The binder covered a largely helical surface of a MarR-family transcriptional regulator from Carnobacteriaceae, where a hydrophobic patch lay among polar and charged side chains.

Target sequence: MREFQDYVCFSLQAANHQVKKSIAAKMTEISDDQNNMMQSRIIGFIHSRQDKDIFQKDIEELLKIRRSTATGMLNTLEKKGLLERQPVSHDARLKKLVITPKGIEFSKKAVECIQSVERKVRSGLSEEELETFFNVLSKIRKNIEDME

Starting binder, a 69-residue minibinder: SLIDMLRIHLGDEFKEVAKKALEKLASGNKEIADKIIREARNLLKNIYFDGSQEEINESAKELKDFVLQ

Folding the sequences together gives this model.
Amino acid sequence: MREFQDYVCFSLQAANHQVKKSIAAKMTEISDDQNNMMQSRIIGFIHSRQDKDIFQKDIEELLKIRRSTATGMLNTLEKKGLLERQPVSHDARLKKLVITPKGIEFSKKAVECIQSVERKVRSGLSEEELETFFNVLSKIRKNIEDME
Amino acid sequence: SLIDMLRIHLGDEFKEVAKKALEKLASGNKEIADKIIREARNLLKNIYFDGSQEEINESAKELKDFVLQ
């Protein structure tokens, strides 16, 4: 008798689904906002680009979202104190996005959630099991790449 | 570590970037370490938080360009 767990593609999908649910549950402990993952990506992008001016248009282009959606998300982040809008010196109508210390802490905690789930996933697995697992995954990815 | 997690996801092409990033982290330069860590965090979040392939590629390039310059 053949069961669905005997199929590589199905097993990969099932494991990924469970991991994503665990990360989402952990993220709720930090932020009870249904958009917390996208918020974390926005904050990470702003932090990554802190050496230069970042504007709402950059978020619209990054996420491929409409202006009104970006405005709502950025308003929420500013209200939470995770970022600030600041005028640039030569045009007060143009507002740059600046990460706050609270935003940096939010970013750190989001990564800690990922790492916490990763540690749980690896629990009880030997170094040899992990090495074999990663080698097998590499071969699977290469097989799919070769179809192109 | 963050760098090791990213190396596994990004495969052989990231191998040299990961090696150099770890060397620079070990050097003790705080400003270089801080930038590597925030770039690695940004990339990791794109991978795990439903980032598009374009978002992942963009953040990976940012880390790579900084590490290899």

Binder Tyr48 and Phe49, at the end of helix 3 and in the following loop, lay on the patch, which included target Ile23, Met27, Met37, Ala110 and Ile114. The rest of helix 3 ran past target Gly44, Ser48 and Val111. Helix 4 faced target Arg41, Arg49 and Lys64, and helix 1 reached target Glu118 and Phe134.

All structures and outcomes were computed, with each effect inferred from how a predictive model rated the interface, and none was measured. Each step altered the best design so far and was compared with it.

## Step 1: Asn42Pro

Asn42Pro was predicted to destabilize the complex severely and was discarded. In helix 3, Asn42 had packed against target Gly44 and Ser48 and hydrogen-bonded to the backbone of target Phe45. The variant could not be placed reliably. Proline lacks a backbone amide hydrogen and probably distorted the helix.

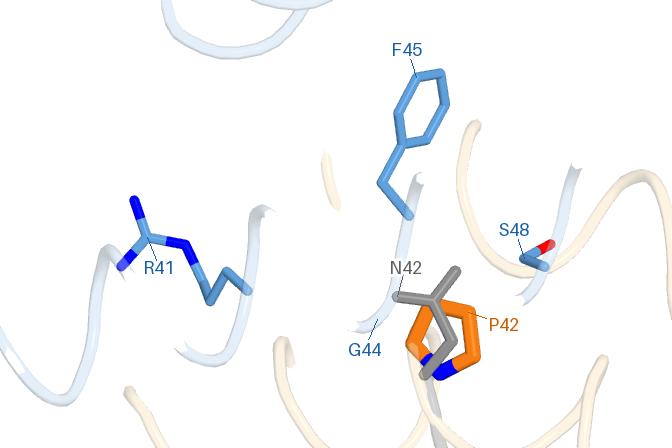
Asn42Pro is laid onto the earlier design's pose, with the old side chain in gray, the new one in orange and target Arg41, Gly44, Phe45 and Ser48 in blue. Each close-up shows one of several predicted models, with close polar atoms joined by dashes; the text follows the consensus of the predictions, so the two can differ.

## Step 2: Glu39Leu + Glu54Lys

Predicted binding was stronger with Glu39Leu + Glu54Lys, and both were kept. In helix 3, Leu39 only grazed target Ser48, to which the glutamate had hydrogen-bonded. In helix 4, Lys54 packed against target Lys64 in place of a salt bridge. Elsewhere, binder Glu58 lost its salt bridge to target Arg49, while binder Lys45 and Met5 gained contacts with target Ser107 and Gln115, respectively. The contacts offered no clear explanation, and neither replacement could be credited alone.

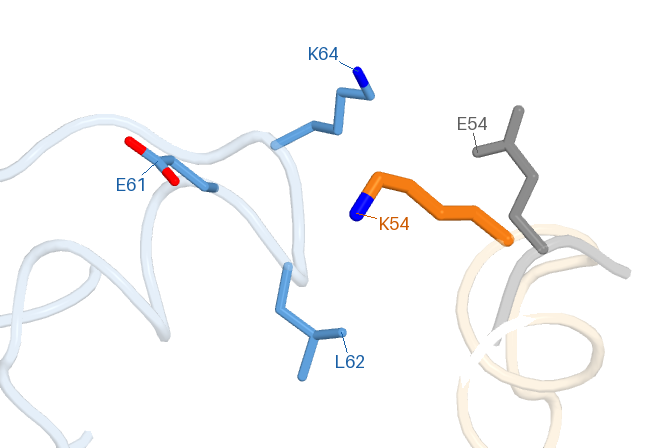
Glu54Lys is shown with target Glu61, Leu62 and Lys64.

## Step 3: Ile8Asn

The calculation favored Ile8Asn, which was carried forward. This helix 1 position packed against target Phe134 both before and after, and binder Glu55 gained packing against target Arg41. The contacts did not reveal why a polar amide was preferred beside an aromatic ring.

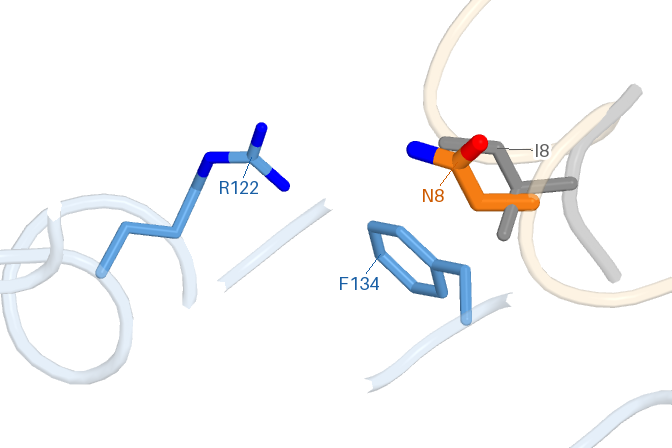
Ile8Asn is shown with target Arg122 and Phe134.

## Step 4: Lys35Leu

The Lys35Leu variant was a poorer predicted binder and was dropped. Lys35, in helix 3, had formed a salt bridge with target Asp51, whereas leucine merely brushed target Ser48. Binder Arg38 also lost a hydrogen bond to the backbone of that serine. This polar edge probably suited a positive charge better than a hydrocarbon.

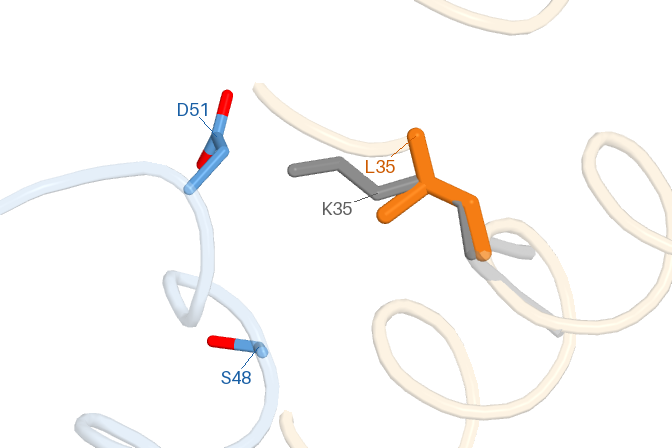
Lys35Leu is shown with target Ser48 and Asp51.

## Step 5: Leu39Ala + Lys54Ile

Leu39Ala + Lys54Ile was disfavored by the calculation, and neither was kept. Position 39 stayed in marginal contact with target Ser48, and Ile54 packed against target Lys64, which the lysine had only grazed in the preceding model. Binder Glu62 gained a hydrogen bond to target Ser48, but binder Arg38, Lys45 and Glu55 lost contacts. These indirect losses may have outweighed the gains.

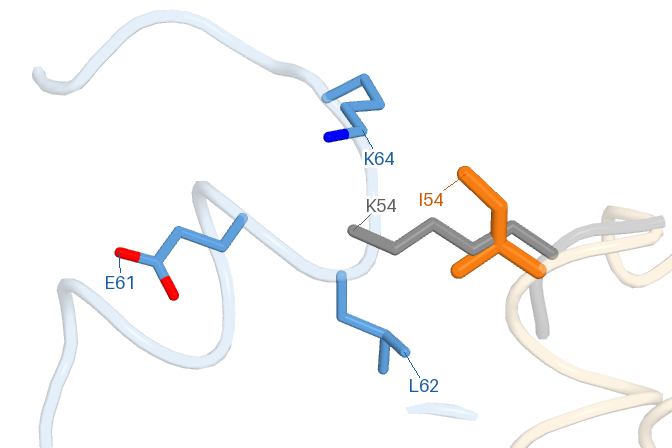
Lys54Ile is shown with target Glu61, Leu62 and Lys64.

## Step 6: Lys54Tyr

Lys54Tyr weakened predicted binding, so the lysine stayed. Like isoleucine, tyrosine packed against target Lys64, and nothing else changed at the interface. The contacts did not account for the decline, but added packing at this charged rim was evidently not enough to help.

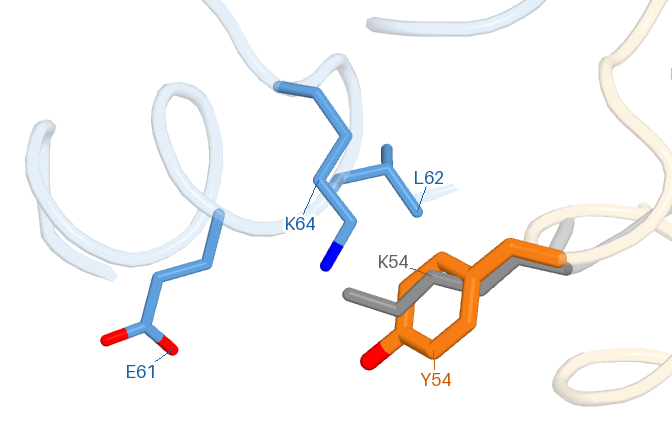
Lys54Tyr is shown with target Glu61, Leu62 and Lys64.

## Step 7: Phe49Trp

With Phe49Trp, the design was expected to be a far weaker binder and was set aside. From its loop, Phe49 had packed against target Ile23, Met27, Met37, Ser40, Arg41, Ala110 and Ile114, and its backbone had hydrogen-bonded to target Arg41. The variant had no dependable pose, possibly because the larger indole fitted this pocket poorly.

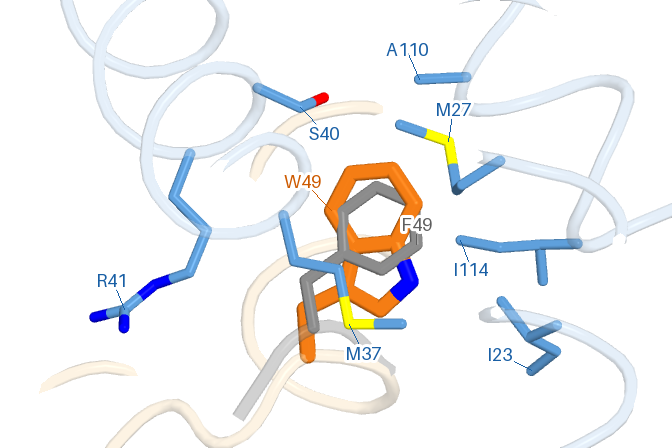
Phe49Trp is shown with target Ile23, Met27, Met37, Ala110 and Ile114.

## Step 8: Asn46His + Asp50His

Asn46His + Asp50His was predicted to destabilize the complex greatly and was rejected. Asn46, in helix 3, had lightly touched target Arg41, and Asp50, in the loop, had formed a salt bridge with target Lys20. The model could not position the variant with confidence. Either ring might have crowded the region around binder Phe49, but their effects could not be separated.

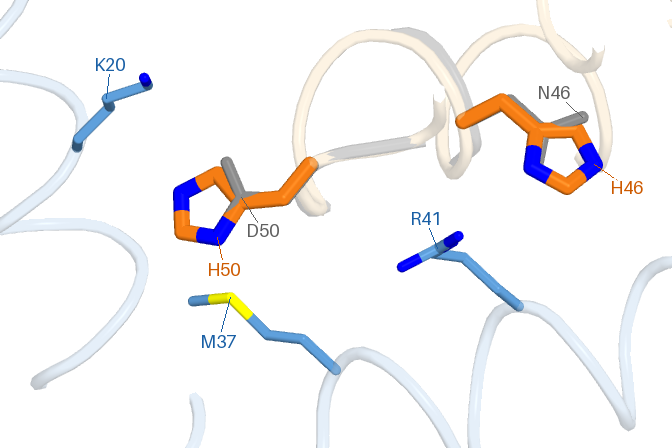
Asn46His + Asp50His is shown with target Lys20, Met37 and Arg41.

## Step 9: Asp50Ile + Glu58Lys

Predicted binding was much weaker with Asp50Ile + Glu58Lys, and both were discarded. Asp50 had paired with target Lys20, while Glu58, in helix 4, had only grazed target Leu62. Again no reliable pose emerged. The branched isoleucine may have strained the loop, or the new lysine may have been repelled by the basic surface facing helix 4.

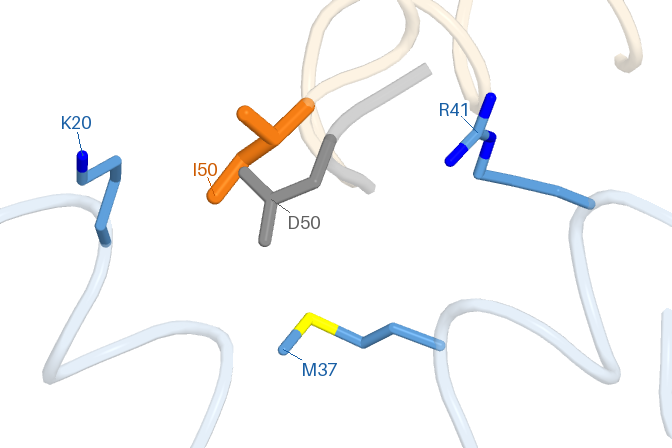
Asp50Ile is shown with target Lys20, Met37 and Arg41.

## Step 10: Leu39Glu + Glu55Gln

Leu39Glu + Glu55Gln gave a poorer predicted binder and was not retained. The restored Glu39 made only slight contact with target Ser48. In helix 4, Gln55 exchanged a salt bridge with target Arg41 for hydrogen bonds to that arginine and the backbone of target Leu62. Binder Lys54 now lay near the like charge of target Lys64, and binder Arg38 lost its hydrogen bond to target Ser48. The missing charge pair was a plausible cause, although it was not tested alone.

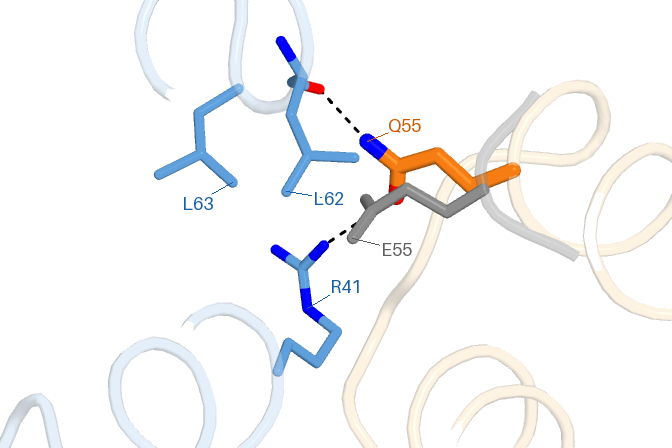
Glu55Gln is shown with target Arg41, Leu62 and Leu63.

## Step 11: Arg41Glu

Arg41Glu in the binder was predicted to stabilize the complex and was adopted. This helix 3 position packed against target Val111 with either side chain, and binder Arg38 and Lys45 lost hydrogen bonds, so direct contacts did not explain the gain. Reversing the charge may have eased repulsion from nearby target Lys108, although no salt bridge appeared in this model.

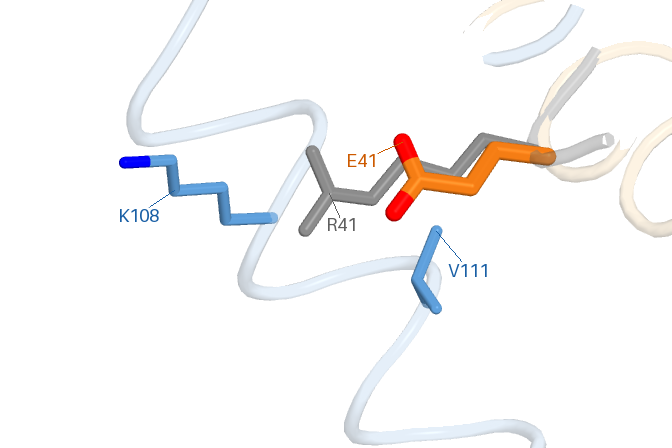
Binder Arg41Glu is shown with target Lys108 and Val111.

## Step 12: Asn8Val + Lys54Glu

The calculation disfavored Asn8Val + Lys54Glu, and the pair was dropped. Val8 still packed against target Phe134 and added a backbone hydrogen bond to target Arg141. Glu54 restored the salt bridge with target Lys64, while binder Glu55 lost packing against target Arg41. The new bonds left the outcome unexplained, though it agreed with the earlier preference for asparagine over a branched hydrophobic residue at position 8.

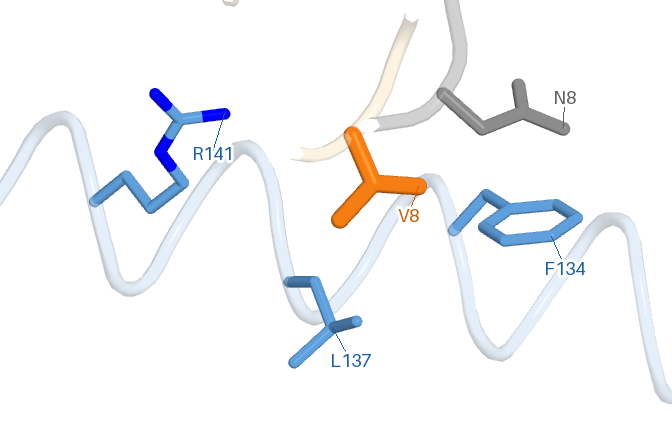
Asn8Val is shown with target Phe134, Leu137 and Arg141.

## Step 13: Phe49Trp

Phe49Trp, now in the design carrying Glu41, greatly weakened predicted binding and was rejected. This time a pose was obtained. Tryptophan occupied the pocket and hydrogen-bonded to target Ser40, but lost the contact with target Ala110 and the backbone hydrogen bond to target Arg41. Binder Glu55 and Glu62 also lost packing. A new salt bridge between binder Glu41 and target Lys108 did not compensate, consistent with a ring too large to seat properly.

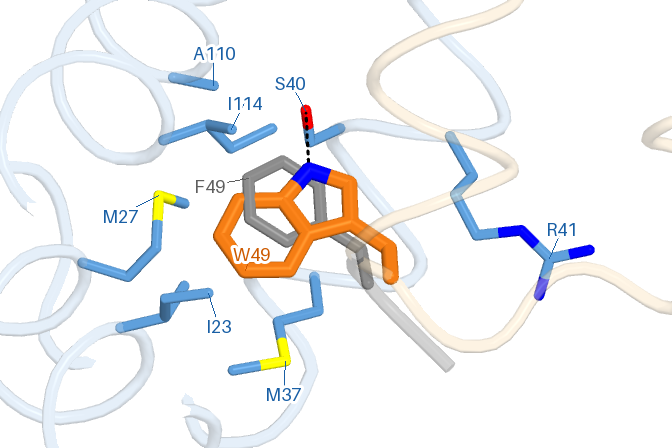
Phe49Trp is shown with target Met37, Ser40, Arg41, Ala110 and Ile114.

## Step 14: Arg38Lys

Arg38Lys left predicted binding essentially unchanged, and arginine was retained. In helix 3, lysine preserved the packing against target His47 and Ser48 but lacked the hydrogen bond to the histidine's backbone. That bond appeared dispensable when a long, basic side chain remained.

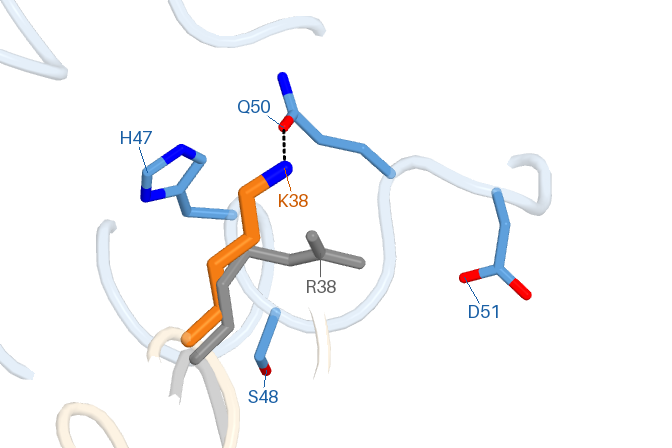
Arg38Lys is shown with target His47, Ser48, Gln50 and Asp51.

## Step 15: Asp50Gly

The calculation was indifferent to Asp50Gly, which was not adopted. Glycine gave up the salt bridge with target Lys20 and only brushed target Arg41. Loss of that bridge was therefore unlikely to explain steps 8 and 9, where bulk at position 50 or the accompanying replacements were likelier causes.

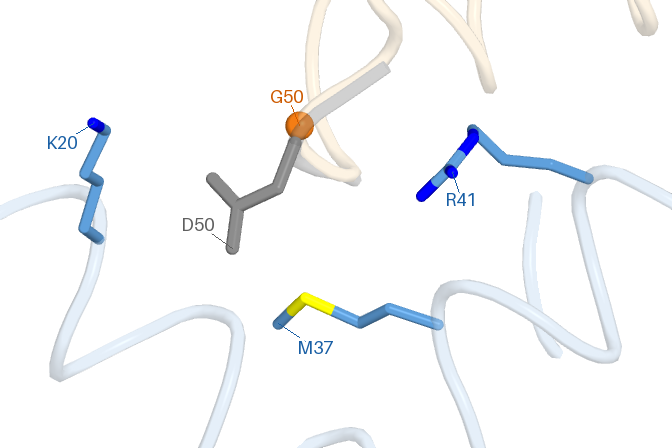
Asp50Gly is shown with target Lys20, Met37 and Arg41.

## Step 16: Phe49Leu

Phe49Leu gave a comparable predicted binder, and phenylalanine stayed. Leucine reached less of the pocket but kept target Met27, Met37 and Ile114, along with the backbone hydrogen bond to target Arg41. Binder Asp50 gained contacts with target Met37 and Arg41, perhaps offsetting the loss. The pocket thus seemed to accept a smaller hydrophobic residue more readily than a larger one.

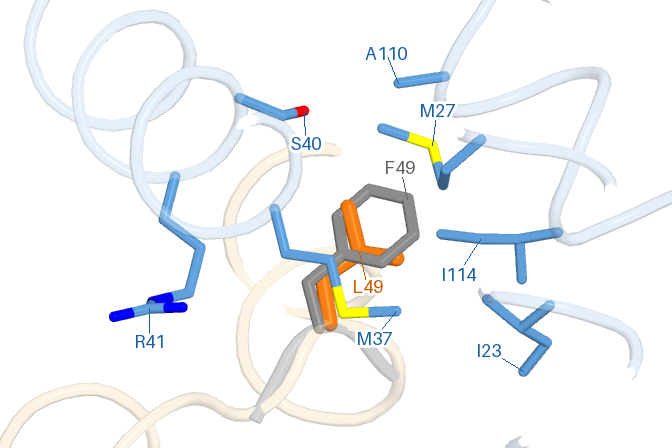
Phe49Leu is shown with target Ile23, Met27, Met37, Ala110 and Ile114.

## Step 17: Asn42Tyr + Lys45Phe

With Asn42Tyr + Lys45Phe, the design was expected to be a stronger binder, and both helix 3 replacements were kept. Tyr42 packed against target Gly44 and Phe45, giving up the asparagine's hydrogen bond. Lys45 had hydrogen-bonded to target Ser107, whereas binder Phe45 packed broadly against target Ser40, Arg41, Gly44, Ser107, Ala110, Val111 and Ile114. Binder Leu44 also reached target Val111, although helix 4 lost some packing. The rings probably extended the buried surface, helped by the room that glycine leaves, but neither was tested alone.

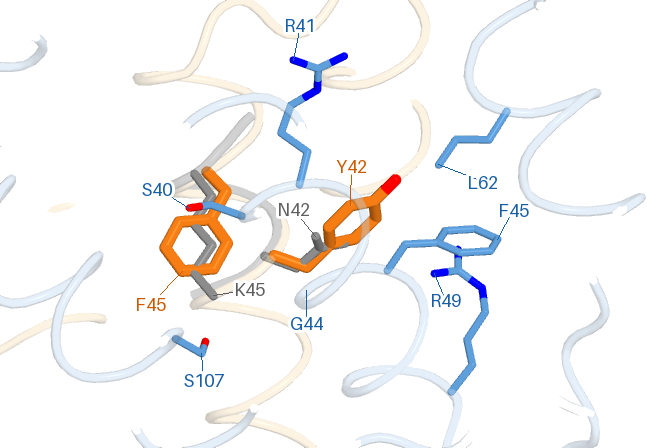
Asn42Tyr + Lys45Phe is shown with target Ser40, Arg41, Gly44, Phe45 and Ser107.

## The resulting design

The best design overall came from step 17 and carried Ile8Asn + Glu39Leu + Arg41Glu + Asn42Tyr + Lys45Phe + Glu54Lys. Its predicted binding was far stronger than that of the starting design, and its interface was modelled with confidence.

Final sequence: SLIDMLRNHLGDEFKEVAKKALEKLASGNKEIADKIIRLAEYLLFNIYFDGSQKEINESAKELKDFVLQ

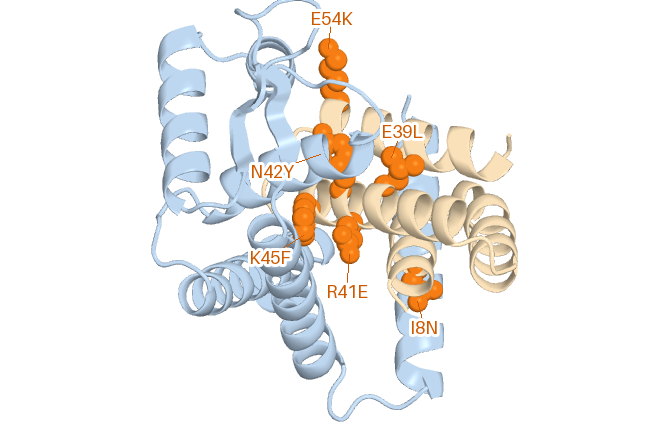
The whole final complex is shown with the target in pale blue, the binder in pale orange and the side chains that differ from the start as orange spheres.

The predictions favored a hydrophobic core built on binder helix 3 and the following loop. Position 49 suited phenylalanine or leucine against target Met27, Met37 and Ile114. Tyr42 and Phe45, favored as a pair, covered the surface around target Gly44, while binder Leu44 and Tyr48, never varied, packed against target Ile114.

Around that core, the calculation preferred Lys35 opposite target Asp51, Glu41 near target Lys108, Asn8 against target Phe134 and, less certainly, Glu55 opposite target Arg41. Leu39 and Lys54 were favored together, without a clear structural reason. Position 38 accepted arginine or lysine, and position 50 aspartate or glycine. The predictions argued against proline at 42, tryptophan at 49, leucine at 35 and tyrosine at 54, and suggested caution with bulky residues at 50.